Design review: a minibinder for Ribonuclease VapC

A tyrosine on one of the target's helices stands out in this site, which also takes in a patch of nonpolar side chains, several arginines and a short loop of serine and alanines. The target is Ribonuclease VapC from Verrucomicrobiota, possibly a single domain of it, and the binder is a three-helix design of 64 residues. All structures here are modeled, and every effect on binding is a prediction drawn from them rather than a measurement.

Target sequence: MRRSTRPSMANEILFDTSGFFALINERDRMHNKAVAWIDAQRRRIRPVSTEWVVGETCTLLVARKRPHLVARFLNYVESSAALLLVNPDDMLLRAAKAMIRQQAEQSYSFVDCISFCLMKERSIRNAFTTDSHYRKAGFSAVLV

Starting binder: MEEILKSYLSYLNYLYKKAKSEGKAYLFFDIGYTMDKVEELAEKGKYKEMVEVYEEGVKKIESN

In silico complex, binder last:
């Protein structure tokens, strides 16, 4: 018997790497915009993300010479009750592989394709991201 | 139990202001989530769960 898909909460927001980076890194150009957006929402935001995005965010913080923020970011991710952190299953990965095979003219990363497939599966329309690729993929990018 | 809920929401609001002053906006999600859950559980009369969610939520927020 198949379990029904969980309904998307009204405020489920997909967080990608650029969104987490803007939020945790006070020196990022988009930091103040990211903070202001979340402050304006106040309540009923449920961040959704993937283990792949977490790994990519840690890698980016090291690459940008901010390794001291990695521990803070991971402490948050590991302790957060609000963040829904998804480990993609085989079905999601197969869908992402199919999507990346179809992108002859887009430059979506594999992590992007995983996130797009997750958003479709959960009926999430909004992404907390500075990446316009989300708009090209048919989603709303709240920091763009 | 109304007094307890009011006290919980008051302290969570203090944690929100503290996180804001400390530049820890990523904690806004967990503070808001904890507020939402304690209100929901109180409305449903699930007071044991409300206390547990509040205490765990505050502990996690304050550890960051």
């Amino acid at each position: 018997m198949r379990r029904s898909t969980r309904p998307s909460m009204a405020n489920e927001i997909l967080f990608d790497t650029s969104g987490f980076f803007a939020l945790i890194n006070e020196r990022d150009r988009m930091h103040n915009k990211a903070v202001a957006w979340i402050d304006a929402q106040r309540r009923r935001i449920r961040p959704v993300s993937t283990e792949w995005v977490v790994g990519e965010t840690c890698t980016l913080l090291v690459a940008r010479k901010r390794p001291h923020l990695v521990a803070r970011f991971l402490n948050y991710v590991e302790s957060s009750a609000a963040l829904l952190l998804v480990n993609p299953d085989d079905m999601l990965l197969r869908a992402a592989k199919a999507m990346i095979r179809q992108q002859a003219e887009q430059s979506y990363s594999f992590v992007d394709c995983i996130s797009f497939c997750l958003m479709k599966e959960r009926s999430i329309r909004n992404a907390f991201t500075t990446d316009s690729h989300y708009r090209k993929a048919g989603f709303s990018a709240v920091l763009v | 139990m109304e007094e307890i809920l009011k006290s919980y929401l008051s302290y969570l609001n203090y944690l929100y202001k503290k996180a804001k002053s400390e530049g820890k906006a990523y904690l806004f999600f967990d503070i808001g989530y904890t507020m939402d859950k304690v209100e929901e559980l109180a409305e449903k009369g699930k007071y044991k769960e409300m206390v547990e969610v509040y205490e765990e939520g505050v502990k996690k927020i304050e550890s960051n």

Every substitution is in the binder. Each trial is built on and compared with the baseline, the best design up to that point.

Trial 1. Y16I/Y26F changes two tyrosines. Tyr16, on helix 1, hydrogen-bonds to target Asp39 and Arg42, while Tyr26, on helix 2, lies against target Leu23, Ile24, Arg72 and Tyr76. The pair is predicted to disfavor binding. Phe26 keeps the same neighbors, but Ile16 only grazes Arg42. The lost hydrogen bonds at position 16 are the likelier cause, since isoleucine is shorter and has no hydroxyl.

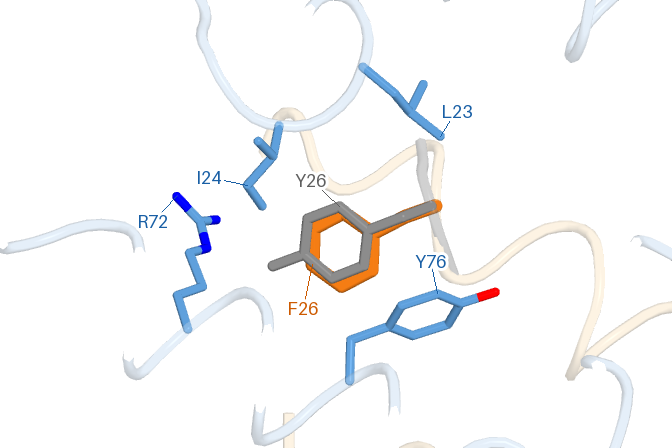
Y26F beside target Leu23, Ile24, Arg72 and Tyr76, with the old side chain in gray, the new one in orange and the target's residues in blue. The close-ups each come from a single predicted structure, whose polar contacts are dashed; the description keeps to bonds found in a majority of the models.

Trial 2. D36F/K60Q replaces Asp36 on helix 2, which forms a salt bridge with target Arg43 and hydrogen-bonds to the Arg44 backbone, and Lys60 on helix 3, which rests on target Ser79. Set against the baseline, this variant is a weaker predicted binder. Phe36 lies against target Ser8 and Met9, and Gln60 makes only glancing contact. The ring probably cannot make up for the polar bonds it removes.

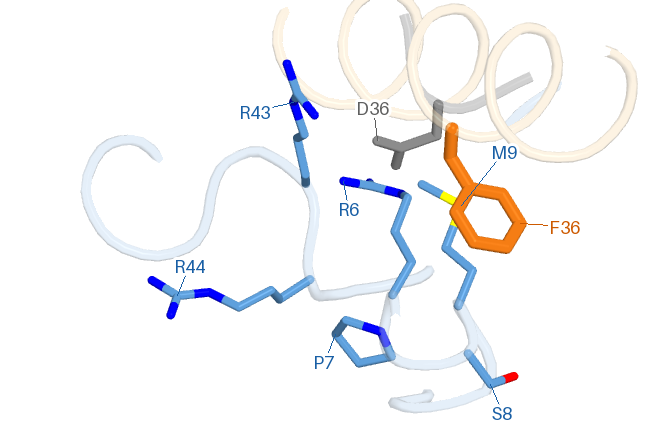
D36F with target Ser8, Met9, Arg43 and Arg44.

Trial 3. Y26Q/G32Q puts glutamine in place of Tyr26, with its broad contact around target Tyr76, and of Gly32, which sits just within reach of target Arg42 and Arg43. The computed verdict is that binding worsens. Gln26 holds only Tyr76, Gln32 brushes target Ile38, and binder Tyr16 stops packing on Arg42. Losing the ring's flat surface is a plausible cost, though a new side chain at 32 may also disturb the fit.

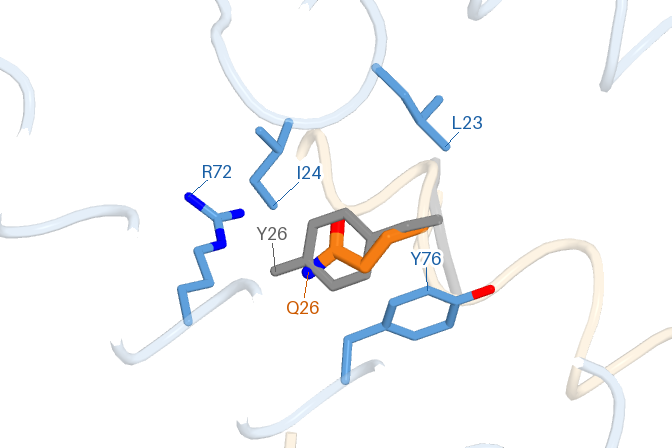
Y26Q with target Leu23, Ile24, Arg72 and Tyr76.

Trial 4. M35F/E39N alters two helix 2 residues that meet target Arg43, Met35 by packing and Glu39 by a salt bridge. Predicted recognition of the target is poorer. Neither replacement keeps a stable contact, and binder Asp36 loses its bridge to Arg43 too. Leaving that arginine without an acidic partner probably explains the decline.

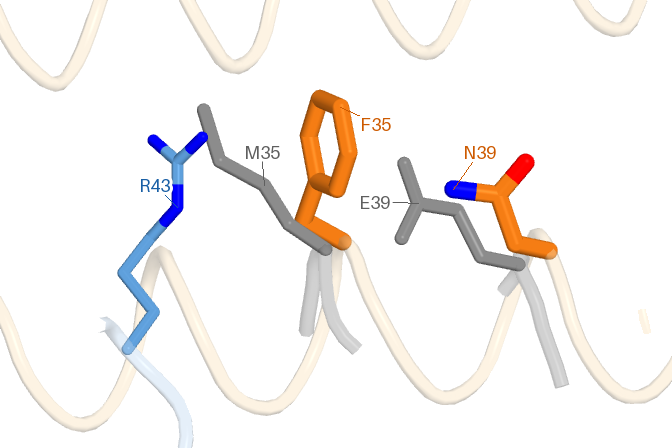
M35F and E39N near target Arg43.

Trial 5. F29L/N64Y changes Phe29, which sits in the nonpolar patch of target Phe15, Ile38, Ile45 and Pro47, and the terminal Asn64, which hydrogen-bonds to target Ser79 and the Tyr76 backbone. The pair has a neutral influence on predicted binding, and the baseline stays. Leu29 reaches the same patch, suggesting that an aromatic ring is optional there. Tyr64 keeps the Ser79 bond and exchanges the backbone bond for packing.

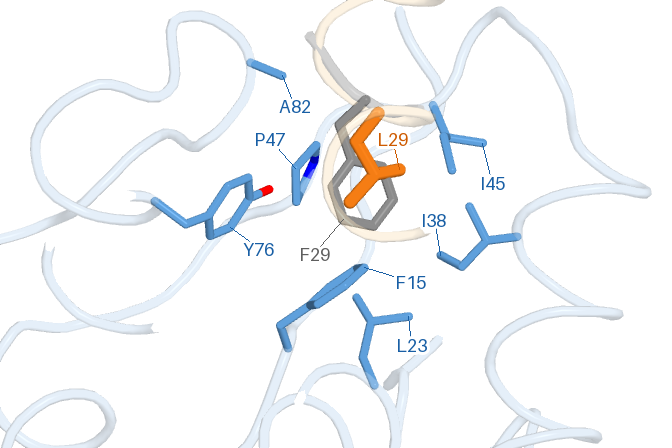
F29L among target Phe15, Ile38, Ile45 and Pro47.

Trial 6. F29M/S63A again replaces Phe29 in the nonpolar patch, along with Ser63 on helix 3, which has no lasting target contact. The variant is a stronger predicted binder and becomes the baseline, carrying both substitutions forward. Met29 touches the same residues as phenylalanine and Ala63 adds no contact, so the contacts do not explain the gain. Flexible methionine may fit more comfortably, or alanine may stabilize the helix.

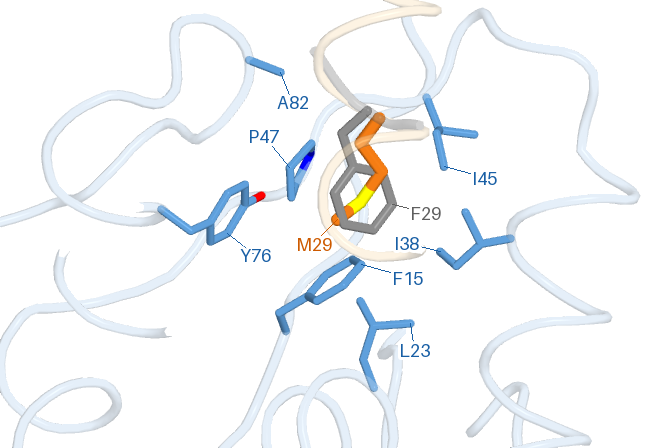
F29M among target Phe15, Ile38, Ile45 and Pro47.

Trial 7. M35E/K60A replaces Met35, packed on target Arg43, and Lys60, packed on target Ser79. The modeled verdict is improved binding, and both substitutions join the baseline. Glu35 forms salt bridges with target Arg42 and Arg43, and binder Tyr16 and Phe28 gain packing on Arg42. Ala60 is only lightly in contact. Placing an acid beside the arginines is the most evident explanation, although removing lysine's charge and bulk may also help.

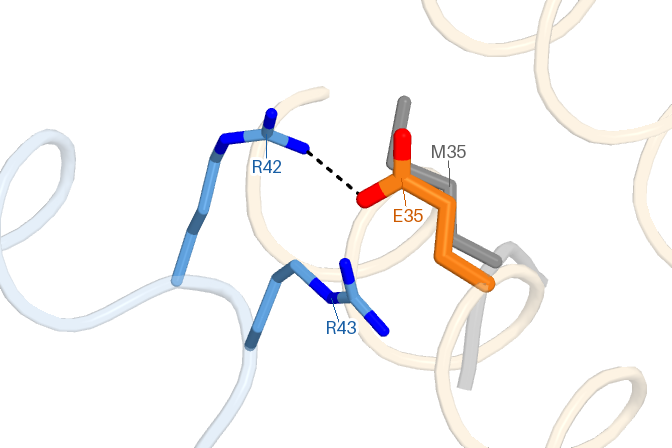
M35E with target Arg42 and Arg43.

Trial 8. G32L/A60L enlarges two small residues, Gly32 near target Arg42 and Arg43, and Ala60 near target Ser79 and Ala81. These substitutions are expected to disfavor binding. Leu60 packs on target Ser79 and Ser80, but Leu32 finds no steady partner, and binder Tyr16, Phe28 and Tyr33 each lose some packing. The added bulk may keep the binder from seating closely.

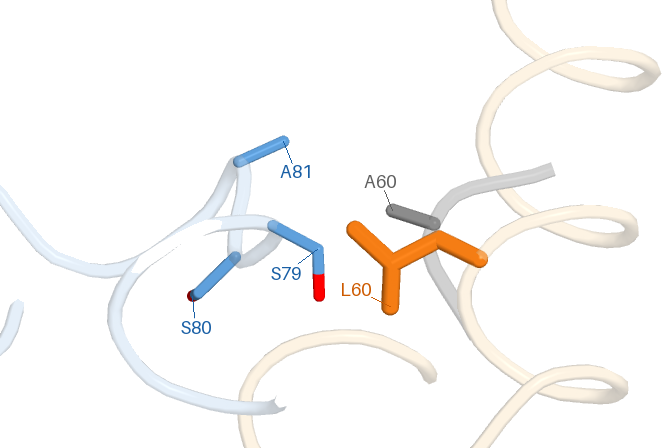
A60L beside target Ser79, Ser80 and Ala81.

Trial 9. D36R/K44E reverses two charges on helix 2. Asp36 forms a salt bridge with target Arg43, while binder Lys44 has no regular target contact. In this variant, predicted recognition is better, and both substitutions are carried forward. Arg36 packs on target Ala10 and hydrogen-bonds to the Arg43 backbone, and binder Leu27, Met29 and Asp30 all gain contact with target Tyr76. With Glu35 already serving the arginines, position 36 may be free to use a long side chain that donates hydrogen bonds. Glu44 makes no contact, though its charge could contribute from a distance.

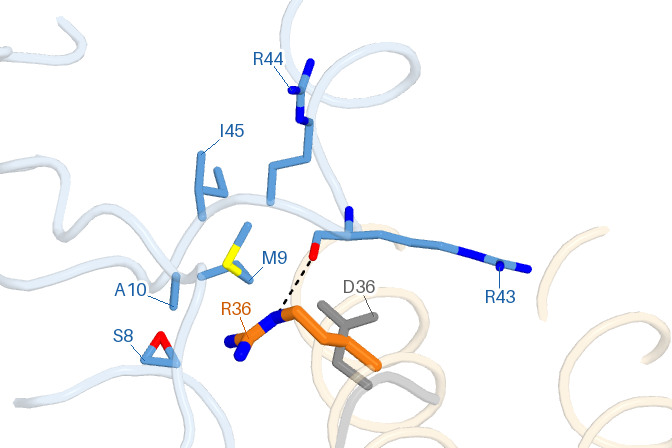
D36R with target Ala10, Arg43 and Arg44.

Trial 10. F28N/E39F replaces Phe28, which lies across target Ile38, Asp39 and Arg42, and binder Glu39, which by now has no steady target contact. The variant is a weaker predicted binder than the baseline. Asn28 only skims those residues, and Phe39 engages nothing. The likely cost is the surface that the ring at 28 used to cover.

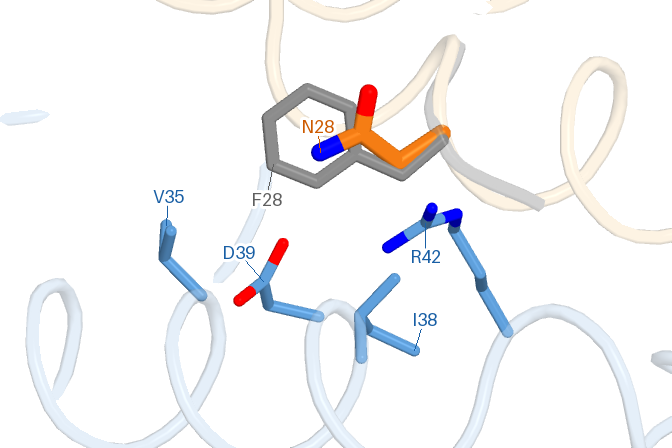
F28N with target Val35, Ile38, Asp39 and Arg42.

Trial 11. Y16E/M29W changes Tyr16, hydrogen-bonded to target Asp39, and Met29, which touches target Phe15, Ile38, Pro47 and Tyr76. The computed verdict is that binding worsens sharply. Glu16 gains a salt bridge with target Arg42 but brings its negative charge close to Asp39. Trp29 touches more of the target, including Ile13 and Trp37, yet loses Tyr76. Charge repulsion, an oversized ring or both could be responsible.

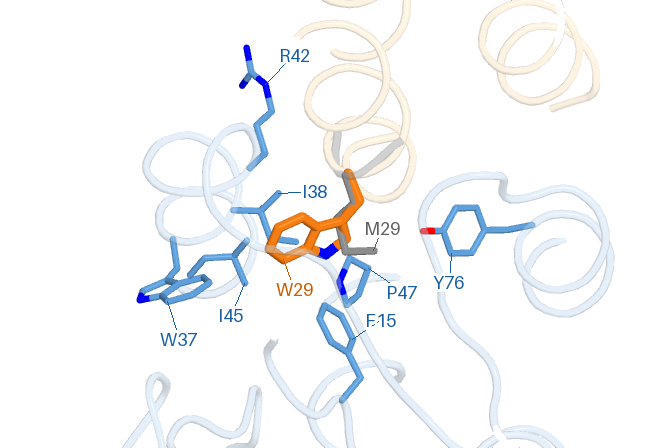
M29W with target Phe15, Trp37, Ile38, Ile45, Pro47 and Tyr76.

Trial 12. F28P/A63V replaces Phe28, against target Ile38, Asp39 and Arg42, and Ala63, whose backbone now hydrogen-bonds to target Asn75. Modeled recognition is poorer. Pro28 hardly reaches the target, Val63 loses the Asn75 bond, and binder Tyr16, Ala25 and Tyr26 give up some packing. Beyond the missing ring, proline and branched valine are both poor helix formers, which may explain the wider loosening.

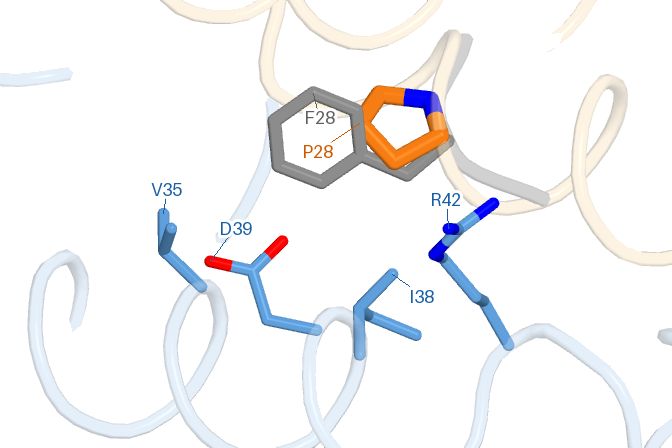
F28P with target Val35, Ile38, Asp39 and Arg42.

Trial 13. D30Q/Y33L alters the middle of helix 2. Asp30 hydrogen-bonds to target Tyr76 and Ser80 and to the backbone of Ala81 and Ala82, while Tyr33 packs on target Arg46 and Ala82. The pair is predicted to disfavor binding strongly. Gln30 replaces that network with a bond to the Ser79 backbone, Leu33 rests on Ala81 and Ala82, and binder Leu27 and Met29 lose Tyr76. A short carboxylate suits a loop's backbone NH groups, so its removal probably dominates, though Y33L may share the cost.

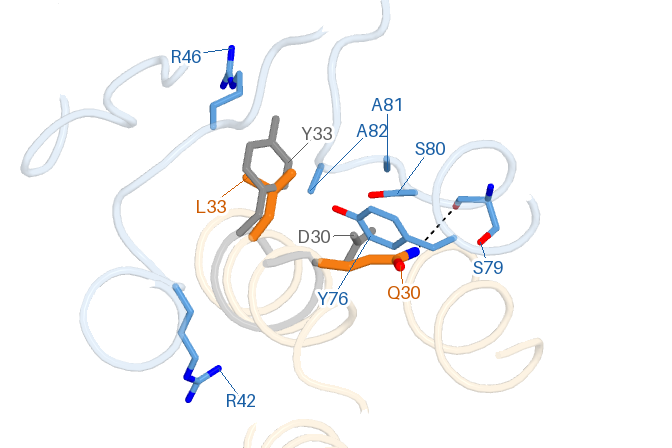
D30Q and Y33L with target Arg46, Tyr76, Ser79, Ser80, Ala81 and Ala82.

Trial 14. Y16W/F28M changes Tyr16 and Phe28, which both pack on target Asp39 and Arg42. Compared with the baseline, the variant is a weaker predicted binder. Trp16 still hydrogen-bonds to Asp39 and Met28 still covers Ile38 and Asp39, but neither packs on Arg42. Binder Leu27 and Asp30 also lose Tyr76. The original rings appear better shaped to flank the arginine.

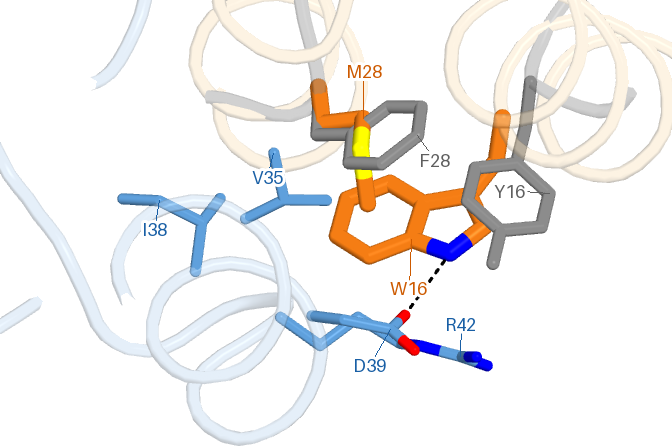
Y16W and F28M with target Ile38, Asp39 and Arg42.

Trial 15. A63G/N64D changes the binder's tail, where the Ala63 backbone bonds to target Asn75 and Asn64 bonds to Asn75, Ser79 and the Tyr76 backbone. The predicted verdict is worsened binding. Gly63 loses contact and Asp64 only brushes Asn75. Glycine may fray the helix end, and aspartate lacks the side-chain hydrogen-bond donor that asparagine supplies.

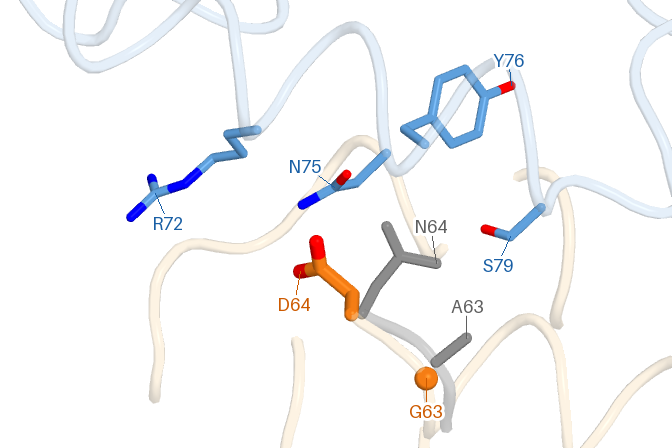
A63G and N64D with target Arg72, Asn75, Tyr76 and Ser79.

Trial 16. Y16A/Y26Q removes Tyr16 from target Asp39 and Arg42, and Tyr26 from target Leu23, Ile24, Arg72 and Tyr76. Predicted recognition is far poorer. Ala16 scarcely reaches Arg42, Gln26 loses Leu23, and binder Leu27, Phe28 and Asp30 each shed a contact. Removing both rings probably loosens the hold on two sides of the site at once.

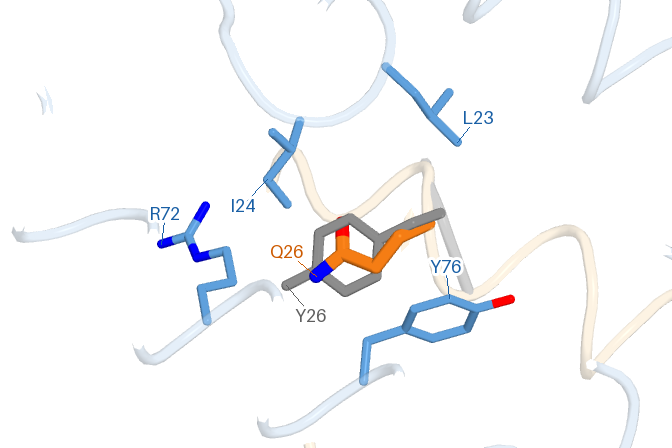
Y26Q beside target Leu23, Ile24, Arg72 and Tyr76.

Trial 17. E39D/K46Y changes binder Glu39 on helix 2 and Lys46 in the following loop, neither of which is steadily touching the target. The pair has a neutral influence on computed binding, and the baseline stays. The replacements make no lasting contact either, consistent with both positions lying outside the working interface.

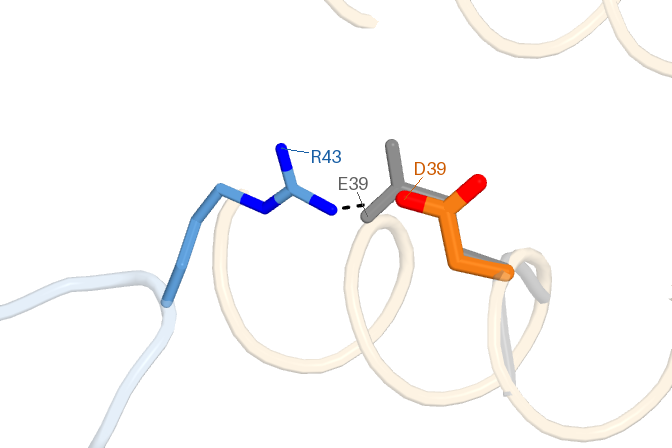
E39D near target Arg43.

The best design is the one from trial 9, carrying F29M/M35E/D36R/K44E/K60A/S63A. It is predicted to bind far better than the starting design, and its interface is modeled with confidence.

Final binder: MEEILKSYLSYLNYLYKKAKSEGKAYLFMDIGYTERKVEELAEEGKYKEMVEVYEEGVKAIEAN

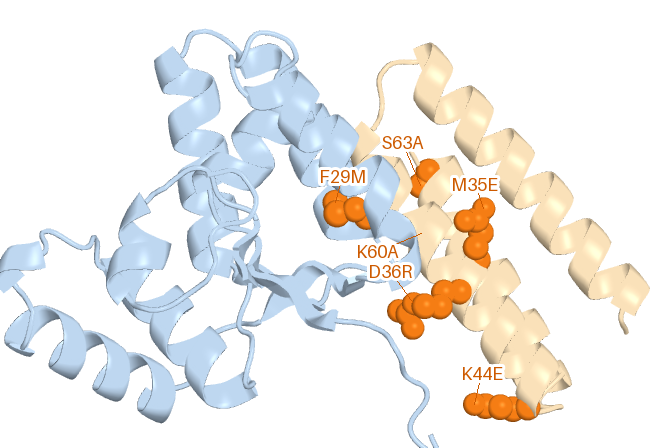
The whole final complex, with the target in pale blue, the binder in pale orange and the side chains that differ from the start as orange spheres.

Because substitutions came in pairs, the preferences at single positions are inferences. The predictions favor an interface carried mainly by binder helix 2. It needs an aromatic ring at 26 against target Leu23, Ile24 and Tyr76, phenylalanine at 28 across Ile38 and Arg42, and a medium-sized nonpolar side chain such as methionine at 29 in the Phe15 patch. Asp30 should stay to bond with the target's Ser80 to Ala82 loop, with Tyr33 beside it. Glutamate at 35 suits target Arg42 and Arg43, and with it in place, arginine at 36 is favored for reaching Ala10 and the Arg43 backbone.

On the binder's flanks, the predictions favor Tyr16 against target Asp39 and Arg42, alanine at 60 and 63, and a terminal asparagine or tyrosine able to bond to target Ser79. They argue against an acid at 16, tryptophan at 29, proline at 28, added bulk at 32 or 60, and any change that strips the rings from 16, 26 or 28 or leaves the target's arginine pair without an acidic partner.